# A helical minibinder against a DUF1828 domain

The starting design is a 71-residue minibinder that lays its third and fourth helices across strands and loops of its target, a DUF1828 domain-containing protein from Veillonella. All structures and binding changes described here come from computational prediction, not from measurement.

Target sequence: MNDIKIELIEKFDRWYEFSIYMRAGDFSGKTNFGIMFSDYEKLICDIEKMYMELEGEFLINYEDSDDYVKARFKKYGHLEISAQLGGSWNENFVRLLMHTDQTMLGIILQQLKQLSR

Starting design: GEEIEAVKAVLKAKTDEDAREALSELARVGEAKGDDNTLKVVKYARRLVDAGKRKPAKRALRRLLAVLRSQ

On binder helix 3, N37, K40, V41 and Y44 gather around target F12 and its neighbours. On helix 4, R63 and V67 meet target W15, while K55, R59 and R62 reach the target loops bearing W89, Y62 and D64. Each trial mutates the parent sequence, meaning the best binder design so far.

## Helix 4 and the surface around target W15

Trial 1 combines K53Y and R63N. Binder K53, in a loop, grazes target E91; R63 rests against target W15, G34, M36 and Y62 and hydrogen-bonds to the G34 backbone. The prediction gives a large advantage to the parent sequence. The variant finds no reliable placement, possibly because asparagine is too short and polar to cover this largely hydrophobic patch.

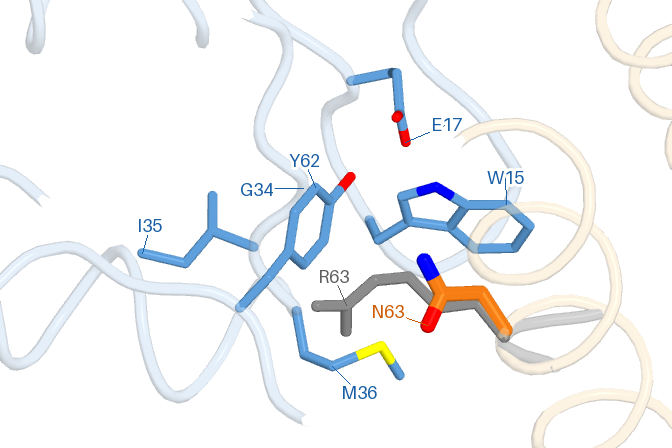
R63N, overlaid on the earlier pose, beside target W15, E17, G34, I35, M36 and Y62, with the old side chain gray, the new one orange and target residues blue. The close-ups each come from a single predicted structure, whose polar contacts are dashed; some don't hold up in repeat predictions, and the text doesn't count them.

Trial 2 makes K12D, A27G, P56N and R63L. Of the old residues, only R63 touches the target steadily. As a result, predicted affinity increases greatly, and all four mutations are carried forward. L63 covers the same four target residues without the hydrogen bond, N56 brushes target T31, and D12 and G27 make no lasting contact. Leucine plausibly suits the patch because it buries no charge, though its contribution is not isolated.

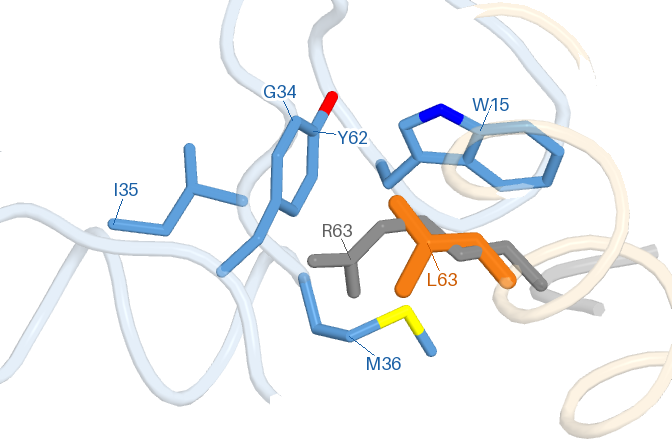
R63L among target W15, G34, I35, M36 and Y62.

Trial 3 pairs V41A with R59G, replacing a valine against target F12 and W15 and an arginine against target Y62. With these in place, modelled binding rises, and both join the parent sequence. A41 retains F12, and G59 skims Y62 and D64. Binder K58, L63 and L64 gain contacts with target D64, I35 and W15, respectively, suggesting that smaller side chains let the helices settle closer.

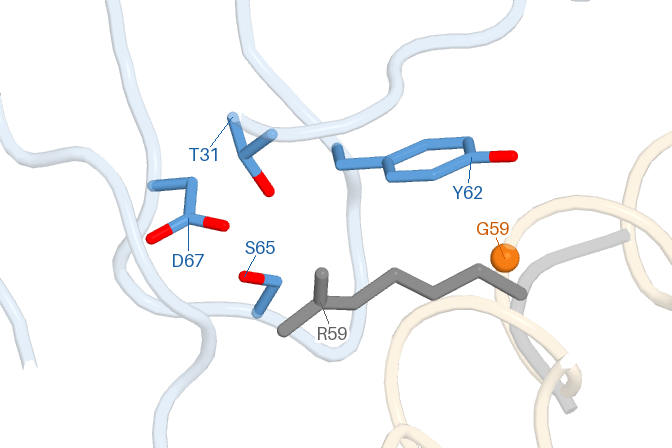
R59G near target T31, Y62, S65 and D67.

## The binder face opposite target F12 and Y62

Trial 4 introduces A41R and L64Y, where alanine touches target F12 and leucine touches target W15. The variant is predicted to bind far worse. R41 reaches W15 and forms a salt bridge with target D13, and Y64 stays on W15. However, binder N37 and Y44 lose hydrogen bonds to target D13 and N32, so the added bulk may displace helix 3.

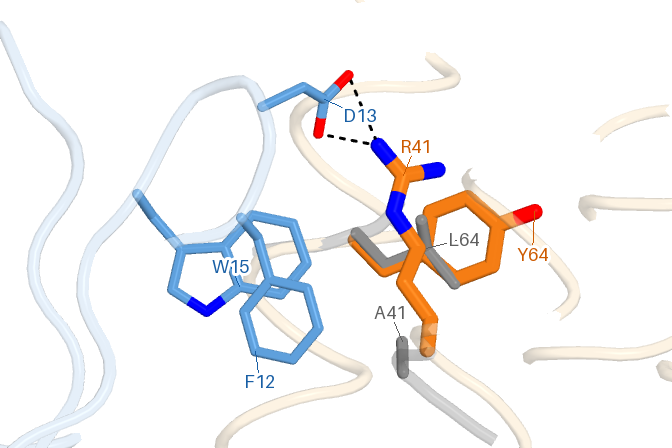
A41R and L64Y with target F12, D13 and W15.

Trial 5 makes A41Y, L48W, K55R and V67E. On the target, A41 meets F12, L48 grazes N32, K55 engages S88 and W89, and V67 lies against R14, W15 and M36. The expected effect is to reduce binding sharply, and no dependable pose emerges. Crowding by two large rings, or a carboxylate on a hydrophobic patch, could be responsible.

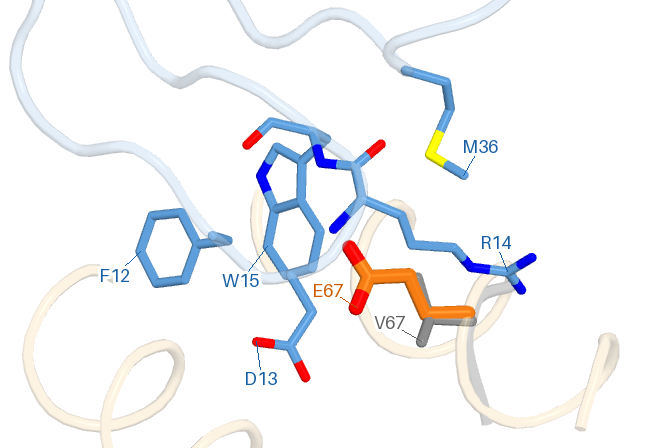
V67E, overlaid on the earlier pose, with target F12, D13, R14, W15 and M36.

Trial 6 brings K53P, K58N and G59K. Binder K58 rests on target D64, while K53 lightly touches target N90 and G59 skims Y62 and D64. The computed verdict is a badly impaired binder. K59 gains hydrogen bonds to target T31 and N32 and a salt bridge to D67, but positions 53 and 58 disengage and binder L63 loses target I35. The new polar bonds may come at the expense of close packing.

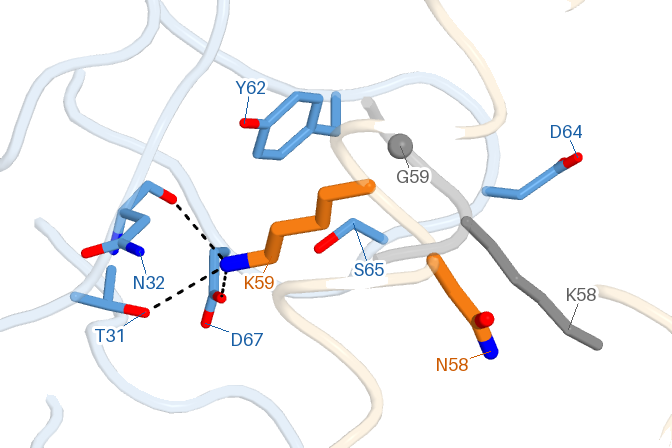
G59K and K58N with target T31, N32, Y62, D64, S65 and D67.

Trial 7 couples K53Q, beside target N90, with A60Y, at an alanine whose backbone hydrogen-bonds to target Y62. The prediction strongly favors the parent sequence. The variant's placement is uncertain, but a position whose backbone lies so near the target probably has little room for a ring.

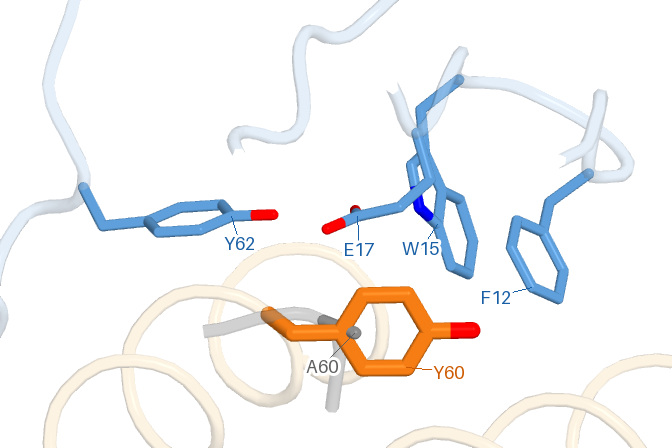
A60Y with target F12, W15, E17 and Y62.

## Helices 3 and 4 against the target's acidic residues

Trial 8 makes Y44V, K55M and R62K. Binder Y44 lies against target I9, F12 and E17 and hydrogen-bonds to E17 and N32; K55 bonds to target S88, and R62 pairs with target D64. Predicted affinity decreases steeply. K62 forms salt bridges with target E63 and D64, but M55 loses its hydrogen bond, and V44 loses both of tyrosine's along with the I9 contact. Valine seems unable to replace a ring that both packs and bonds.

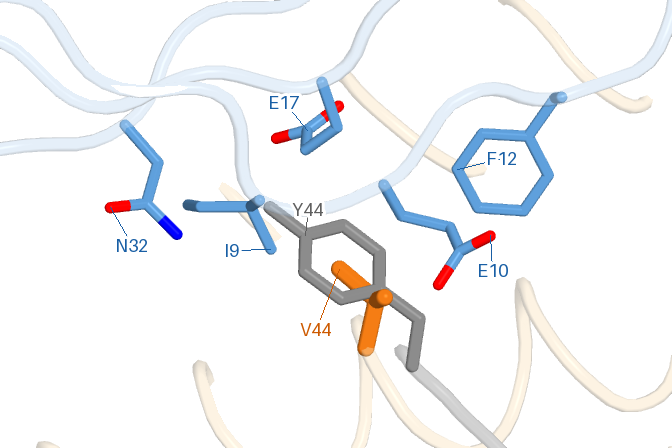
Y44V with target I9, E10, F12, E17 and N32.

Trial 9 introduces A41H, K58E, A60L and V67P, at residues touching target F12, D64, Y62 and the W15 patch, respectively. With these in place, modelled binding falls far, leaving no trustworthy pose. Proline may distort helix 4, glutamate may repel D64, and both alanine sites gain bulk.

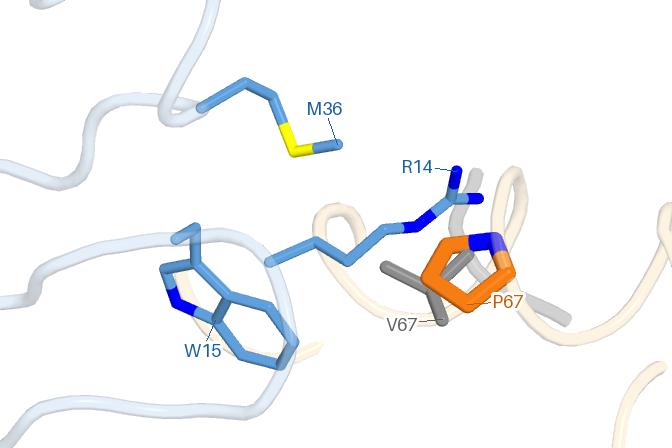
V67P, overlaid on the earlier pose, with target R14, W15 and M36.

Trial 10 pairs N37D with N56A. Binder N37 hydrogen-bonds to the backbone of target D13, and N56 now bonds to target T31 and rests on Y62. The variant is expected to bind much worse. D37 keeps the backbone bond but puts a negative charge beside D13, while A56 loses the T31 bond and only grazes Y62. Either repulsion or the lost bond could explain the drop.

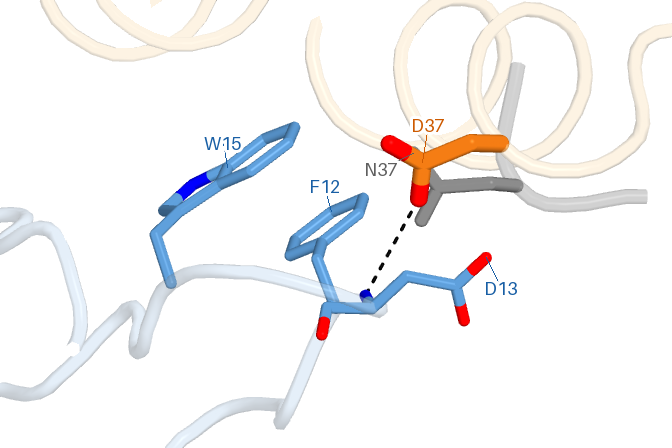
N37D beside target F12, D13 and W15.

Trial 11 makes Y44L, N56V and R62M, replacing the partners of target E17 and N32, of T31, and of D64. The computed effect is to reduce binding severely. No pose can be assigned with confidence, but none of these nonpolar side chains could supply the original hydrogen bonds or salt bridge.

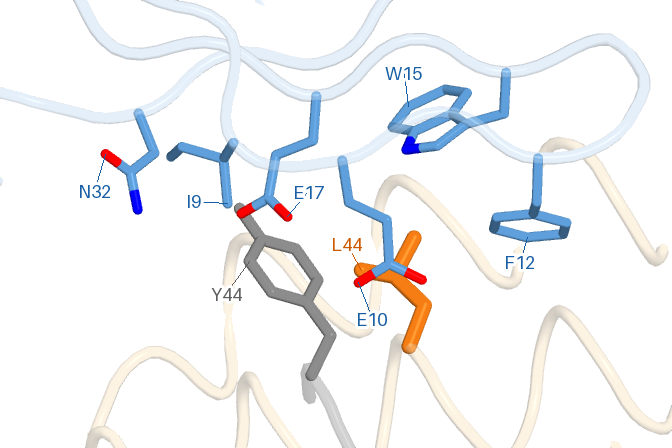
Y44L with target I9, E10, F12, W15, E17 and N32.

Trial 12 combines Y44R, L48Y, A60S and L63M. On the target, Y44 bonds to E17 and N32, L48 brushes N32, A60 meets Y62, and L63 covers W15 and G34 through M36. The predicted verdict is a heavily impaired binder. Yet R44 forms a salt bridge with target E10, Y48 takes over the bonds to E17 and N32, S60 also bonds to E17, and M63 keeps its patch. The contacts do not readily explain this loss.

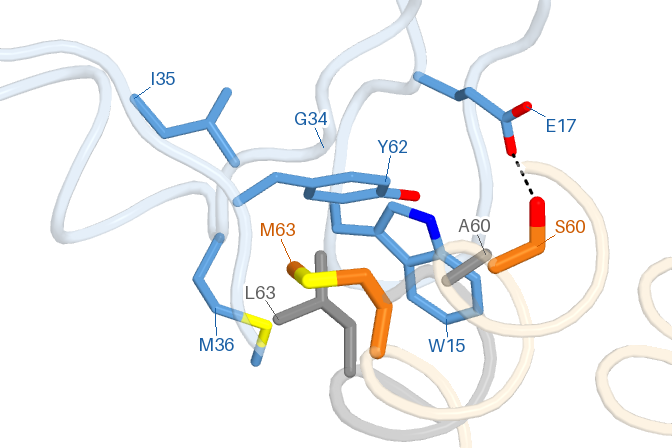
L63M and A60S with target W15, E17, G34, I35, M36 and Y62.

Trial 13 makes K40L and A41F. Both old residues touch target F12, and K40 also forms a salt bridge with target E10 and a hydrogen bond to the K11 backbone. The parent sequence holds a wide predicted advantage. L40 keeps the packing but neither polar bond; F41 reaches target W15, while binder L63 loses target I35. Extra hydrophobic surface apparently does not compensate.

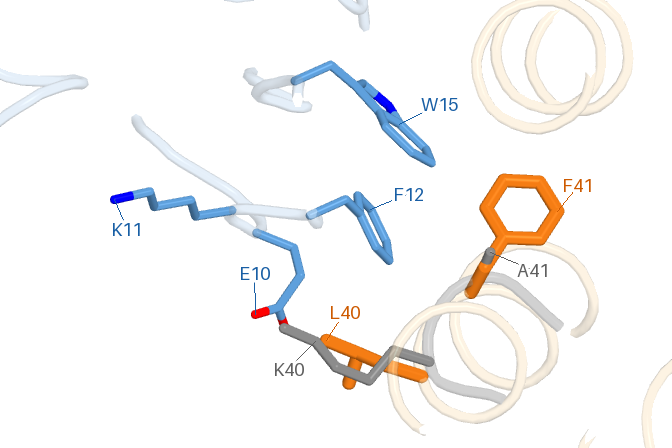
K40L and A41F with target E10, K11, F12 and W15.

Trial 14 introduces Y44D, K53R and L64D, at residues that meet target F12 and E17, N90, and W15, respectively. Computed affinity decreases drastically, and the binder has no settled placement. One aspartate would face acidic E17 and the other an aromatic ring, both probably poor settings for a negative charge.

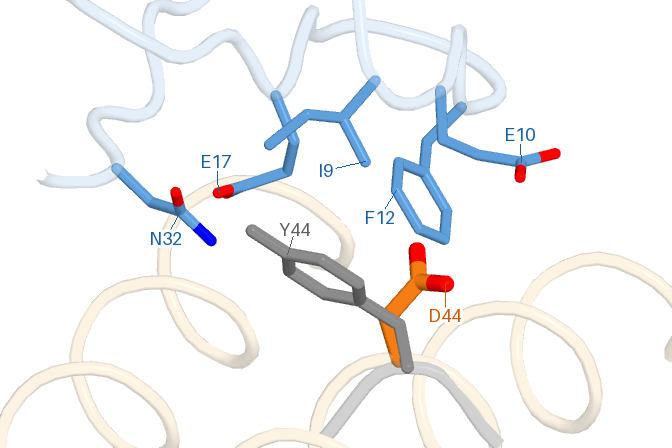
Y44D, overlaid on the earlier pose, with target I9, E10, F12, E17 and N32.

## The ends of helix 4 and the target loops

Trial 15 pairs L48M with S70D. Binder L48 grazes target N32, and S70 hydrogen-bonds to target R14. Predicted binding stays about level, and the parent sequence is retained. M48 remains marginal, while D70 forms a salt bridge with R14. Exchanging one polar link for another may gain little where water competes for both.

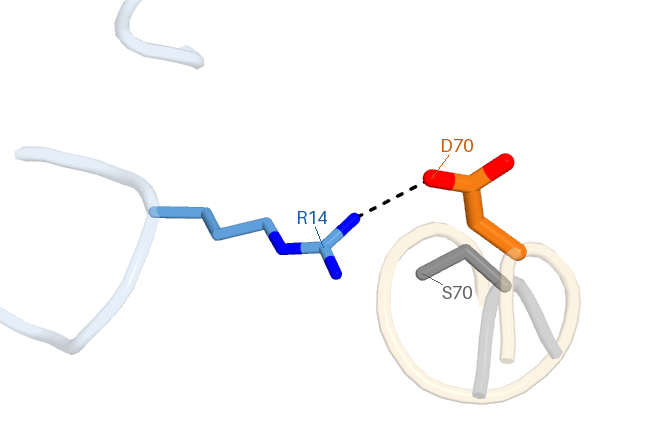
S70D beside target R14.

Trial 16 makes Y44A, G59Q and V67P. On the target, Y44 spans I9, F12, E17 and N32, G59 skims Y62 and D64, and V67 covers R14, W15 and M36. The variant is modelled to bind far worse. It adopts a different pose, with A44 touching only F12, Q59 against W15 and M36, and P67 disengaged. Losing an anchor on each helix may let the binder slip.

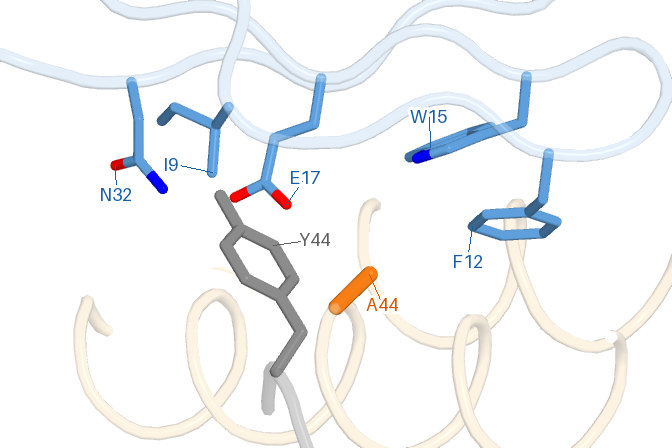
Y44A with target I9, F12, W15, E17 and N32.

Trial 17 brings K53Y, K55L, N56I and G59I. Binder K55 and N56 hydrogen-bond to target S88 and T31, while K53 and G59 lightly touch target loops. The expected effect is to reduce binding greatly, with no convincing pose. Hydrophobic bulk may suit this mostly polar region poorly.

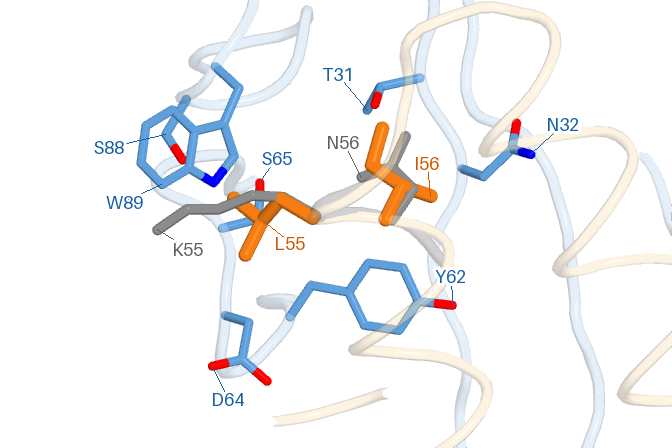
N56I and K55L, overlaid on the earlier pose, with target T31, N32, Y62, D64, S65, S88 and W89.

Trial 18 combines A9V, K55G and A66K. Neither alanine touches the target steadily, whereas K55 engages target S88 and W89. The predicted verdict is an improved binder, and all three mutations are kept. The backbones of binder R54 and G55 bond to target E91, K66 forms a salt bridge with target E63, and N56 adds bonds to target D67 and the N32 backbone. V9 makes no steady contact, and K58 leaves target D64. Glycine may let the start of helix 4 reseat, although the new salt bridge could matter as much.

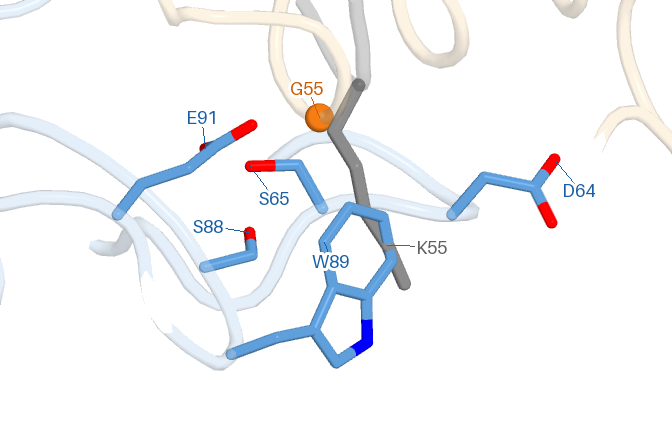
K55G with target D64, S65, S88, W89 and E91.

## The interface as a whole

The best design is that of trial 18, predicted to bind far better than the start. It carries A9V, K12D, A27G, V41A, K55G, P56N, R59G, R63L and A66K.

Final design: GEEIEAVKVVLDAKTDEDAREALSELGRVGEAKGDDNTLKAVKYARRLVDAGKRGNAKGALRLLLKVLRSQ

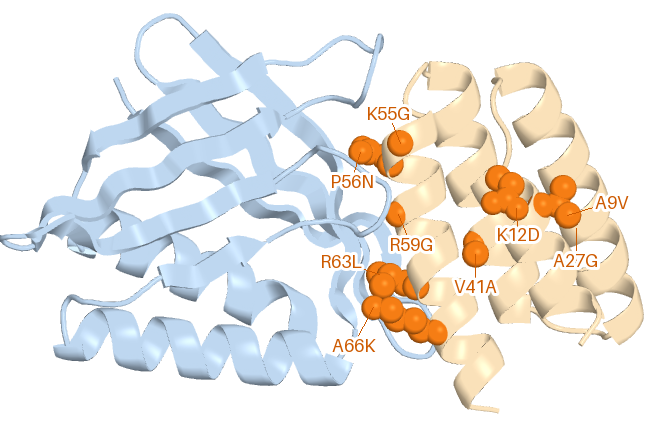
The final complex, with the target pale blue, the binder pale orange and side chains that differ from the start as orange spheres.

Because every trial changes several residues, preferences at single positions remain inferences. The predictions favor aliphatic side chains at binder positions 63, 64 and 67, covering the patch around target W15, and tyrosine at 44, packing against target F12 while bonding to E17 and N32. Around this core they favor matched polar groups: asparagines at 37 and 56 for hydrogen bonds, and positive charges at 40, 62 and 66 facing target E10, E63 and D64. Small residues at 41, 55, 59 and 60 appear to permit a close fit, while 48 and 70 tolerate at least modest change.

The predictions disfavor bulk at binder positions 41, 59 and 60, replacement of Y44, proline at 67, and acidic side chains facing the target's own acids or its hydrophobic patch. They favor a new salt bridge only when the surrounding fit is preserved.